# A nanobody against a DUF995 domain-containing protein

A cysteine sits in one strand of this site, flanked by an isoleucine and an asparagine, with further strands and several loops around it. The target is a DUF995 domain-containing protein from Alphaproteobacteria, possibly just one domain of it, and the binder is a nanobody.

Target sequence: MFRTLMITATAVLFSTAAFADPMATRYDNTTVITNAKGEVTKIHYNKDNTFEAMGPQGTMKGTWAITDGTLCLTQTEPAPAADAKPICNPVAEHAVGDKWEMGEGDAKVMIELVAGR

Starting nanobody: QVQLVETGGGLVQTGGSLRLSCKASGRTNSINEYGWFRQAPGKERDFVAKILVLFGVETYADSVKGRFTISRDNASNMVYLLMNNLKPEDTAVYYCAAGTSGNLLSSGRFDPDYWGQGTQVTVSS

Predicted complex (target, then binder):
């Protein structure tokens, strides 16, 4: 008596929405960054590649771009000097309600993606 | 084209306090980091403290944590170093510094593009 065991290879189709926008959850929400002193910076990222930031040392507006997993912010207001450089950090997808850390040592901050603006 | 001018150095007794000031002028809108270094006679220049302009994140050398405080006034382009509980080993020339690069996740390394001329701090026994 031969029992033929048919092993069906289920091909797992990975969704190739692999170019999903890692920023998408940020657009209608607020990125909240808290430094070691408990001081808060709030950032609003817009789908049109602009941002507004309000922090302990002042406010800033500018543009953002992503290159190879690095989110770079370029200041437009206040008007920067011609030799200004972008401020760049790694970026990953996050859900609303997520909390994570960035930076090392004393420069660590807590980041939270908060619903709404 | 950023100029940094330090003031506030001087002679102080052990356990005393001193506040250094740094006036930044010129094309300061490109500056993302401000900080302080110090150099004792015969020694290398050592990092003391830095502050990120937007986020206000402060970083300190271990030798000064809890005693020194960096702060910045954006409106006046002033950077301060409040030094409390001073010790003889704090004796050095203190330099204000500014950098055009910087981000929240840098290695913590401060690599300044601009330097002040320095101000002498002497802590007597």
């Amino acid at each position: 008596m031969f029992r033929t065991l048919m092993i069906t290879a289920t091909a797992v189709l990975f969704s190739t929405a692999a170019f999903a926008d890692p920023m998408a959850t940020r657009y209608d929400n607020t990125t909240v960054i808290t430094n070691a002193k408990g001081e808060v910076t709030k950032i609003h990222y817009n789908k049109d590649n602009t941002f507004e930031a309000m922090g302990p040392q002042g406010t800033m507006k500018g543009t953002w771009a992503i290159t190879d997993g690095t989110l770079c912010l370029t200041q437009t207001e206040p008007a920067p000097a011609a030799d200004a450089k972008p401020i760049c950090n790694p970026v990953a997808e996050h859900a609303v309600g997520d909390k994570w850390e960035m930076g090392e040592g004393d420069a660590k901050v807590m980041i939270e993606l908060v619903a709404g603006r | 084209q950023v100029q940094l001018v330090e003031t506030g150095g001087g002679l102080v007794q052990t356990g005393g306090s001193l506040r250094l000031s740094c006036k930044a002028s010129g094309r300061t809108n490109s500056i993302n980091e401000y900080g302080w270094f110090r150099q004792a006679p015969g020694k290398e220049r050592d990092f003391v403290a830095k502050i990120l302009v937007l986020f206000g994140v402060e970083t300190y050398a271990d030798s000064v944590k809890g005693r020194f405080t960096i702060s910045r006034d954006n409106a006046s382009n002033m950077v301060y170093l409040l030094m409390n509980n001073l010790k003889p080993e704090d004796t050095a020339v203190y330099y204000c510094a500014a950098g055009t690069s910087g981000n929240l996740l840098s290695s913590g390394r401060f690599d300044p593009d601009y330097w002040g001329q320095g101000t002498q701090v002497t802590v007597s026994s």

Numbering runs sequentially along each chain, without an antibody scheme. Every structure and effect described here comes from computational prediction, and none is measured. Each variant is built on the best design so far, the running best, and compared with it.

## I51P and G102A

The binder's I51, in CDR2, only grazes target Q57, while G102, in CDR3, brushes target P86 and I87. If I51P and G102A are introduced, the predicted verdict for binding is severe impairment.

The model cannot place this variant confidently. Such light contacts hardly explain the loss, but proline and alanine both restrict the backbone, so either mutation may distort its loop.

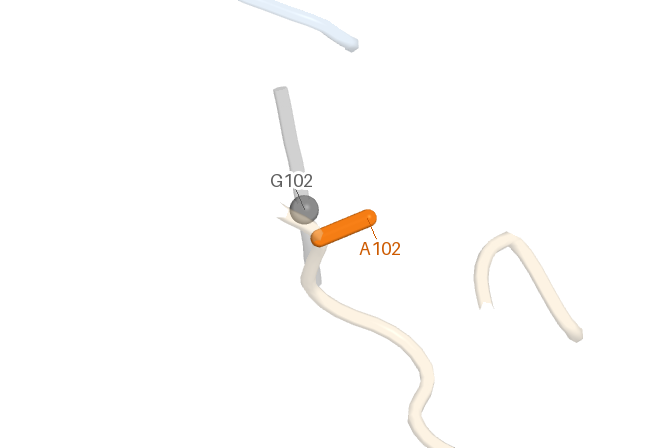
G102A with the variant overlaid on the earlier pose and no target residue near enough to draw; close-ups show old side chains in gray, new ones in orange and target residues in blue. Only one of the repeated predictions is pictured each time, with dashes for its possible hydrogen bonds; the description keeps to bonds found in a majority of the models.

## N32H

In CDR1, the binder's N32 makes only glancing contact with target I87. The N32H change is predicted to help binding.

H32 packs against I87 and hydrogen-bonds to the backbone of target K85. Histidine probably suits this spot because its ring offers both a flat packing face and polar nitrogens. The mutation is carried forward.

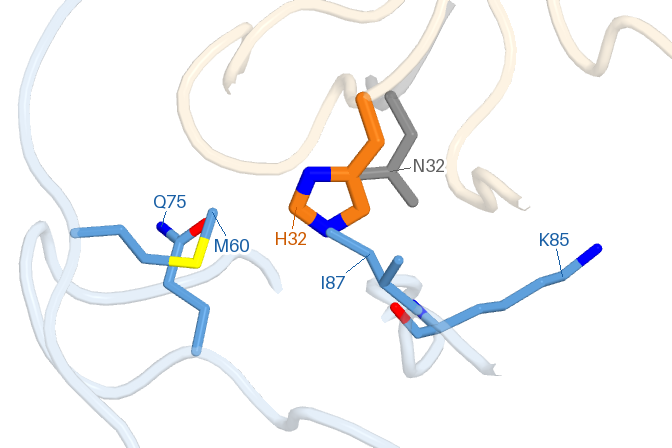
N32H with target M60, Q75, K85 and I87.

## G108Y

The binder's G108, in CDR3, has no lasting contact with the target. In comparison to the running best, the binder carrying G108Y shows essentially no change in predicted affinity.

The tyrosine finds no steady partner either, so the position seems to have room to spare. Glycine stays.

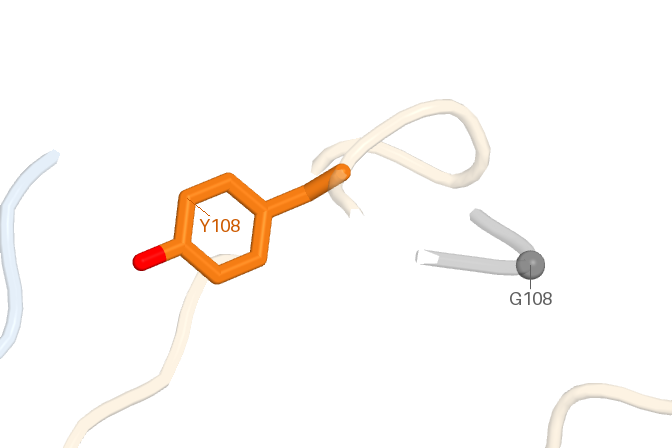
G108Y with the old binder overlaid on the new pose and no target residue near enough to draw.

## F55R and G56P

In CDR2, the binder's F55 rests on target I33 and T41, and both F55 and G56 make backbone hydrogen bonds to target N35. Predicted affinity after F55R and G56P stands far below that of the running best.

No reliable pose emerges. Arginine would bring charge to a largely nonpolar patch, while proline lacks an amide hydrogen and may disrupt the turn beside N35. Either could be responsible.

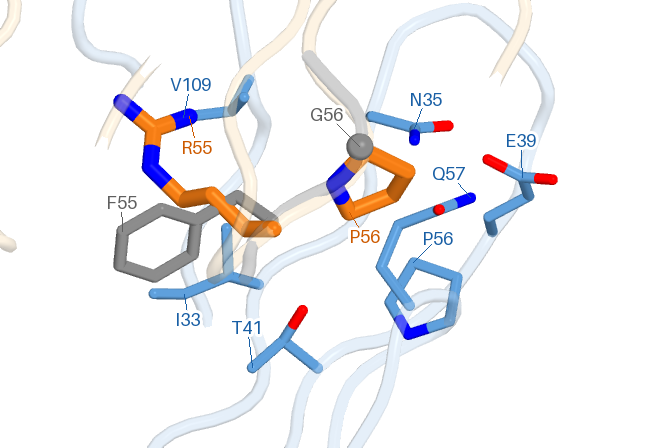
F55R and G56P overlaid on the earlier pose, with target residues including I33, N35, T41 and V109.

## L54I

The binder's L54, also in CDR2, packs against target A53 and M60. If L54I is introduced, the computed verdict for binding is no real change.

I54 keeps both partners and adds a backbone hydrogen bond to target T41. Nearby, binder V53 settles against target Q57, and F55 against target I43. These additions bring no clear benefit, and the pocket appears to accept either isomer. Leucine is retained.

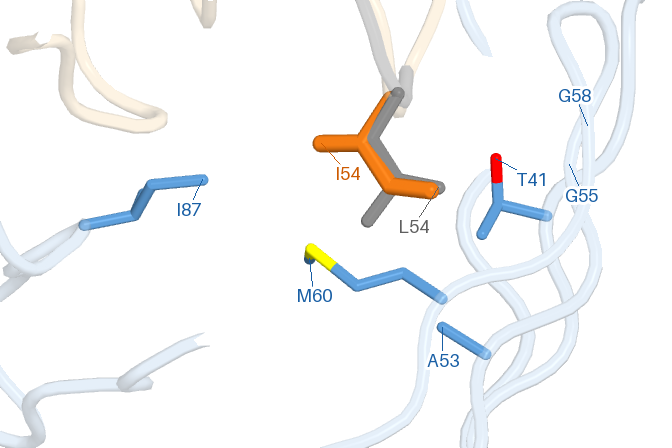
L54I among target residues including T41, A53, M60 and I87.

## V53I

Next door, the binder's V53 scarcely reaches target Q57. The V53I change is predicted to be about neutral for binding.

The longer side chain does pack against Q57, while binder F55 gains target I43 and binder T100 gains target D83. Nonpolar contact with a polar loop residue may simply be worth little here. Valine stays.

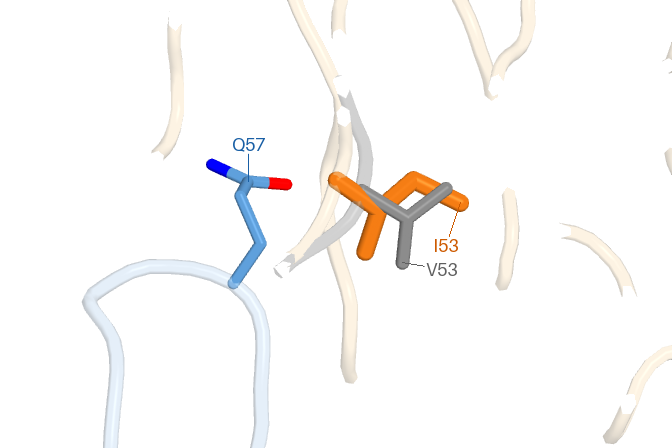
V53I beside target Q57.

## V57W and E58R

The binder's V57 lies against target A107, and E58 forms a salt bridge with target K37. In comparison to the running best, the binder carrying V57W and E58R shows a large loss of predicted affinity.

The model finds no convincing arrangement. Tryptophan may crowd the space by A107, and arginine would put a positive charge opposite a lysine. The pair cannot separate these explanations.

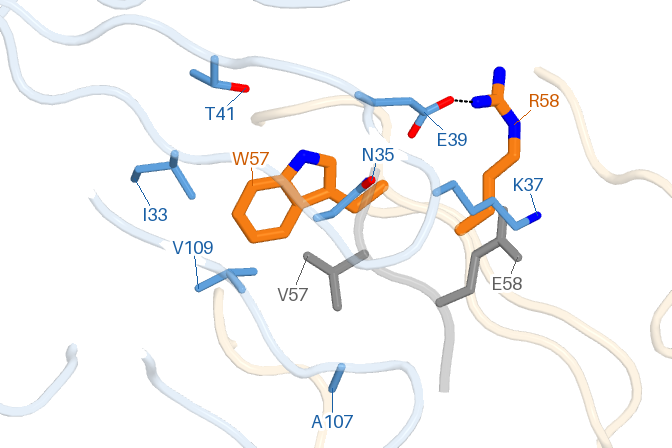
V57W and E58R with target residues including N35, K37, A107 and V109.

## L105M

In CDR3, the binder's L105 packs against target P90 and M102. Predicted affinity after L105M stands roughly level with that of the running best.

Methionine holds the same partners and also reaches target G103. A different nonpolar shape seems acceptable, but the extra reach earns nothing, and the mutation is set aside.

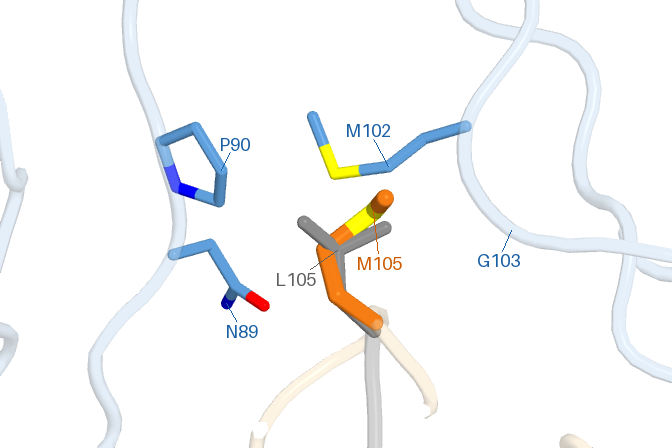
L105M with target N89, P90, M102 and G103.

## F55L

The binder's F55 covers target I33 and T41, with its backbone bonded to target N35. If F55L is introduced, the expected verdict for binding is little or no change.

Leucine preserves all of this, although binder L104 loses a backbone hydrogen bond to target N89. An aromatic ring therefore looks dispensable, provided a sizeable nonpolar side chain replaces it. The running best keeps phenylalanine.

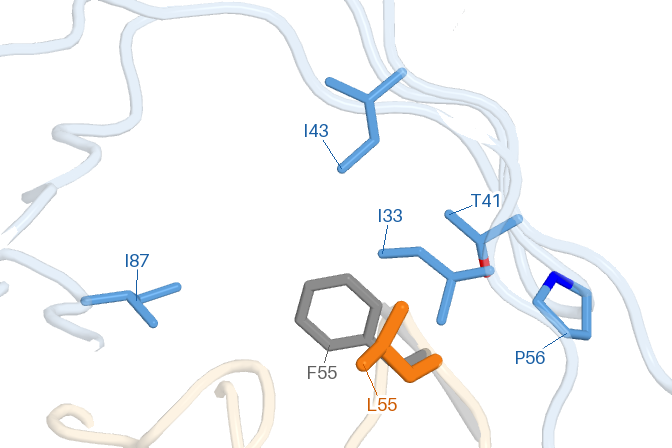
F55L with target residues including I33, T41 and I43.

## D113S

The binder's D113, late in CDR3, forms a salt bridge with target K85. The D113S change is computed to be roughly neutral for binding.

Serine gives up the bridge and merely skims target D83. Salt bridges exposed to water often contribute little, because the separated charges are already well solvated, and that may apply here. Aspartate remains.

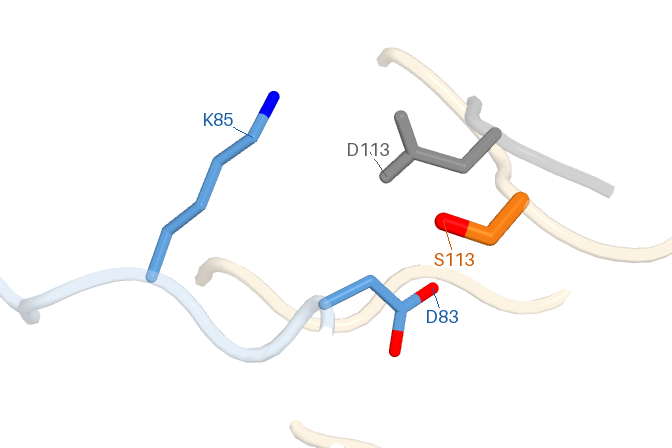
D113S near target D83 and K85.

## L54R and S101I

The binder's L54 sits against target A53 and M60, and S101, in CDR3, against target K85. In comparison to the running best, the binder carrying L54R and S101I shows a steep loss of predicted affinity.

The pose becomes too uncertain to read contacts from. Forcing a charge into a nonpolar pocket that tolerates isoleucine is a plausible cause, though the branched side chain at 101 could also contribute.

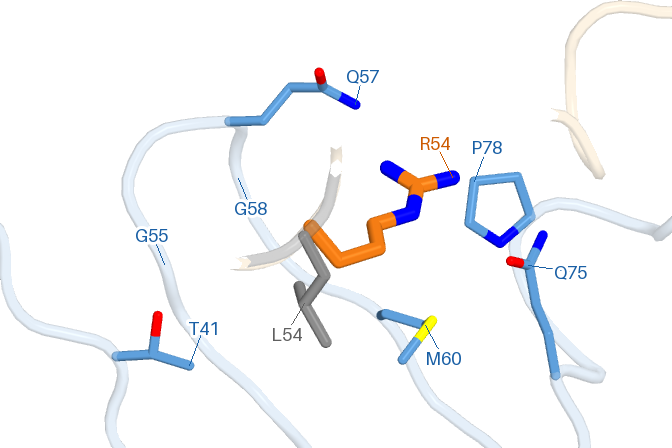
L54R with target residues including T41, Q57, M60 and Q75.

## V57S and E58Q

These mutations replace the binder's V57, which touches target A107, and E58, which pairs with target K37. Predicted affinity after V57S and E58Q stands far below that of the running best.

Again there is no trustworthy pose, even without added bulk or a reversed charge. Both variants at these positions remove the valine and the negative charge, suggesting that at least one of those features matters greatly.

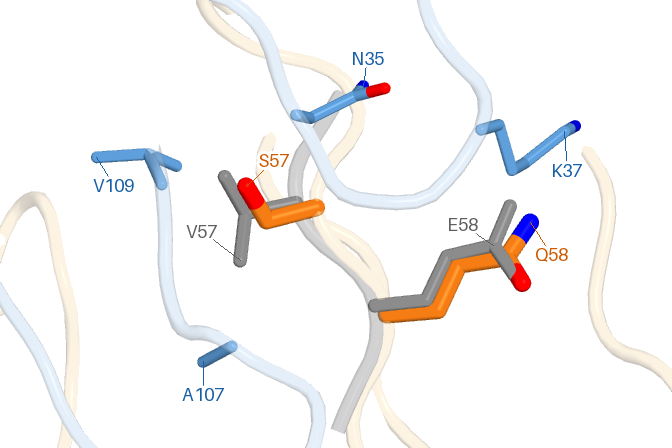
V57S and E58Q with target N35, K37, A107 and V109.

## N29S and S101L

In CDR1, the binder's N29 hydrogen-bonds through its backbone to target Q75 and also bonds to the backbone of target A79. Binder S101 touches target K85. If N29S and S101L are introduced, the predicted verdict for binding is improvement.

S29 keeps those bonds and adds packing against target P78, while L101 still lies against K85. Binder H32 gains target M60, and T100 gains target D83 and K85, although binder S30 leaves target P80. The smaller serine may let CDR1 settle closer, and leucine may better cover the lysine's hydrocarbon stem. Neither can be credited alone, and both are carried forward.

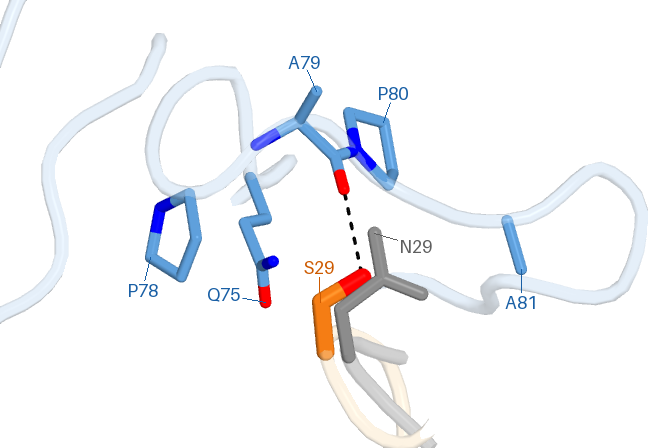
N29S with target Q75, P78, A79, P80 and A81.

## L104F

The binder's L104 nestles among target N89, M102 and V109, with a backbone hydrogen bond to N89. The L104F change is predicted to hurt binding.

F104 still packs against N89 and V109 but loses M102 and the hydrogen bond. Farther away, binder S30 loses its bond to the backbone of target A81, and L54 loses its bond and packing with target T41. The rigid ring probably fits poorly and shifts the whole binder. Leucine stays.

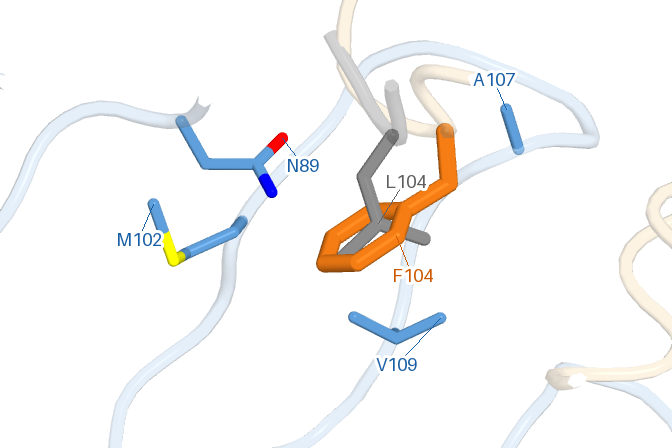
L104F with target N89, M102, A107 and V109.

## T100L and L105V

The binder's T100 packs against target D83 and K85. Binder L105 rests on target P90 and M102, with a backbone hydrogen bond to target N89. In comparison to the running best, the binder carrying T100L and L105V shows a gain in predicted affinity.

The new residues have the same partners as the old, so the contacts do not explain the gain, and neither mutation is tested alone. Both are carried forward.

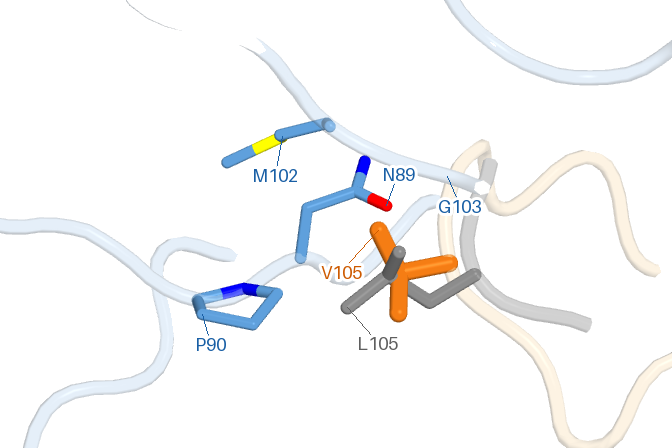
L105V with target N89, P90, M102 and G103.

## N103S and G108Y

The binder's N103 packs against the strand cysteine, target C88, and hydrogen-bonds to its backbone. Binder G108 has no steady partner. Predicted affinity after N103S and G108Y stands about level with that of the running best.

S103 keeps the bond to C88 and trades the packing for a hydrogen bond to target N89. Y108 now touches target E104. Since G108Y was also neutral alone, serine seems an adequate substitute at 103. Neither mutation is kept.

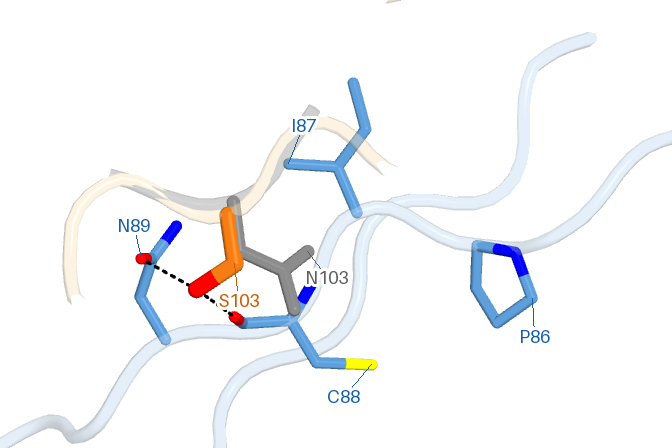
N103S with target P86, I87, C88 and N89.

## The final design

The best design overall carries N29S, N32H, T100L, S101L and L105V. It has a confidently modelled interface and is predicted to bind far better than the starting nanobody.

Final sequence: QVQLVETGGGLVQTGGSLRLSCKASGRTSSIHEYGWFRQAPGKERDFVAKILVLFGVETYADSVKGRFTISRDNASNMVYLLMNNLKPEDTAVYYCAAGLLGNLVSSGRFDPDYWGQGTQVTVSS

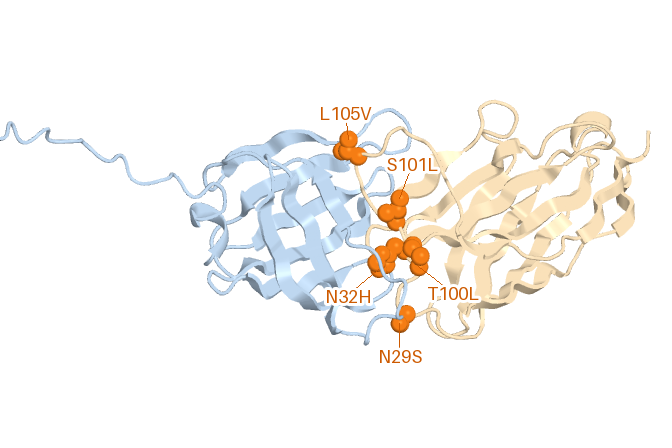
The final complex, with the target in pale blue, the binder in pale orange and side chains that differ from the start as orange spheres.

## What this target wants from a binder

In CDR2, the predictions favor nonpolar side chains: leucine or isoleucine at binder position 54 against target A53 and M60, and phenylalanine or leucine at 55 against target I33 and T41. They also favor keeping G56 by target N35, and V57 and E58 together by target A107 and K37.

In CDR3, they favor a small hydrogen-bonding residue at 103 for the backbone of target C88, leucine at 104 among target N89, M102 and V109, and an aliphatic residue at 105 against target P90 and M102. Leucines at 100 and 101 lie along target K85, though each arrived with another mutation. Position 108 and the salt bridge from D113 appear to matter little.

In CDR1, histidine at 32 is the clearest individual gain, and it finally packs against target M60 and I87 and bonds to Q75. Serine at 29 fits beside target P78. Framework contacts, from K65 to target D106 and from R72 and N74 to target Q57, remain untested.

The predictions argue against phenylalanine at 104. With less certainty, because these mutations came in pairs, they also discourage arginine at 54 or 55, proline at 51 or 56, alanine at 102, isoleucine at 101, and replacing V57 and E58 together.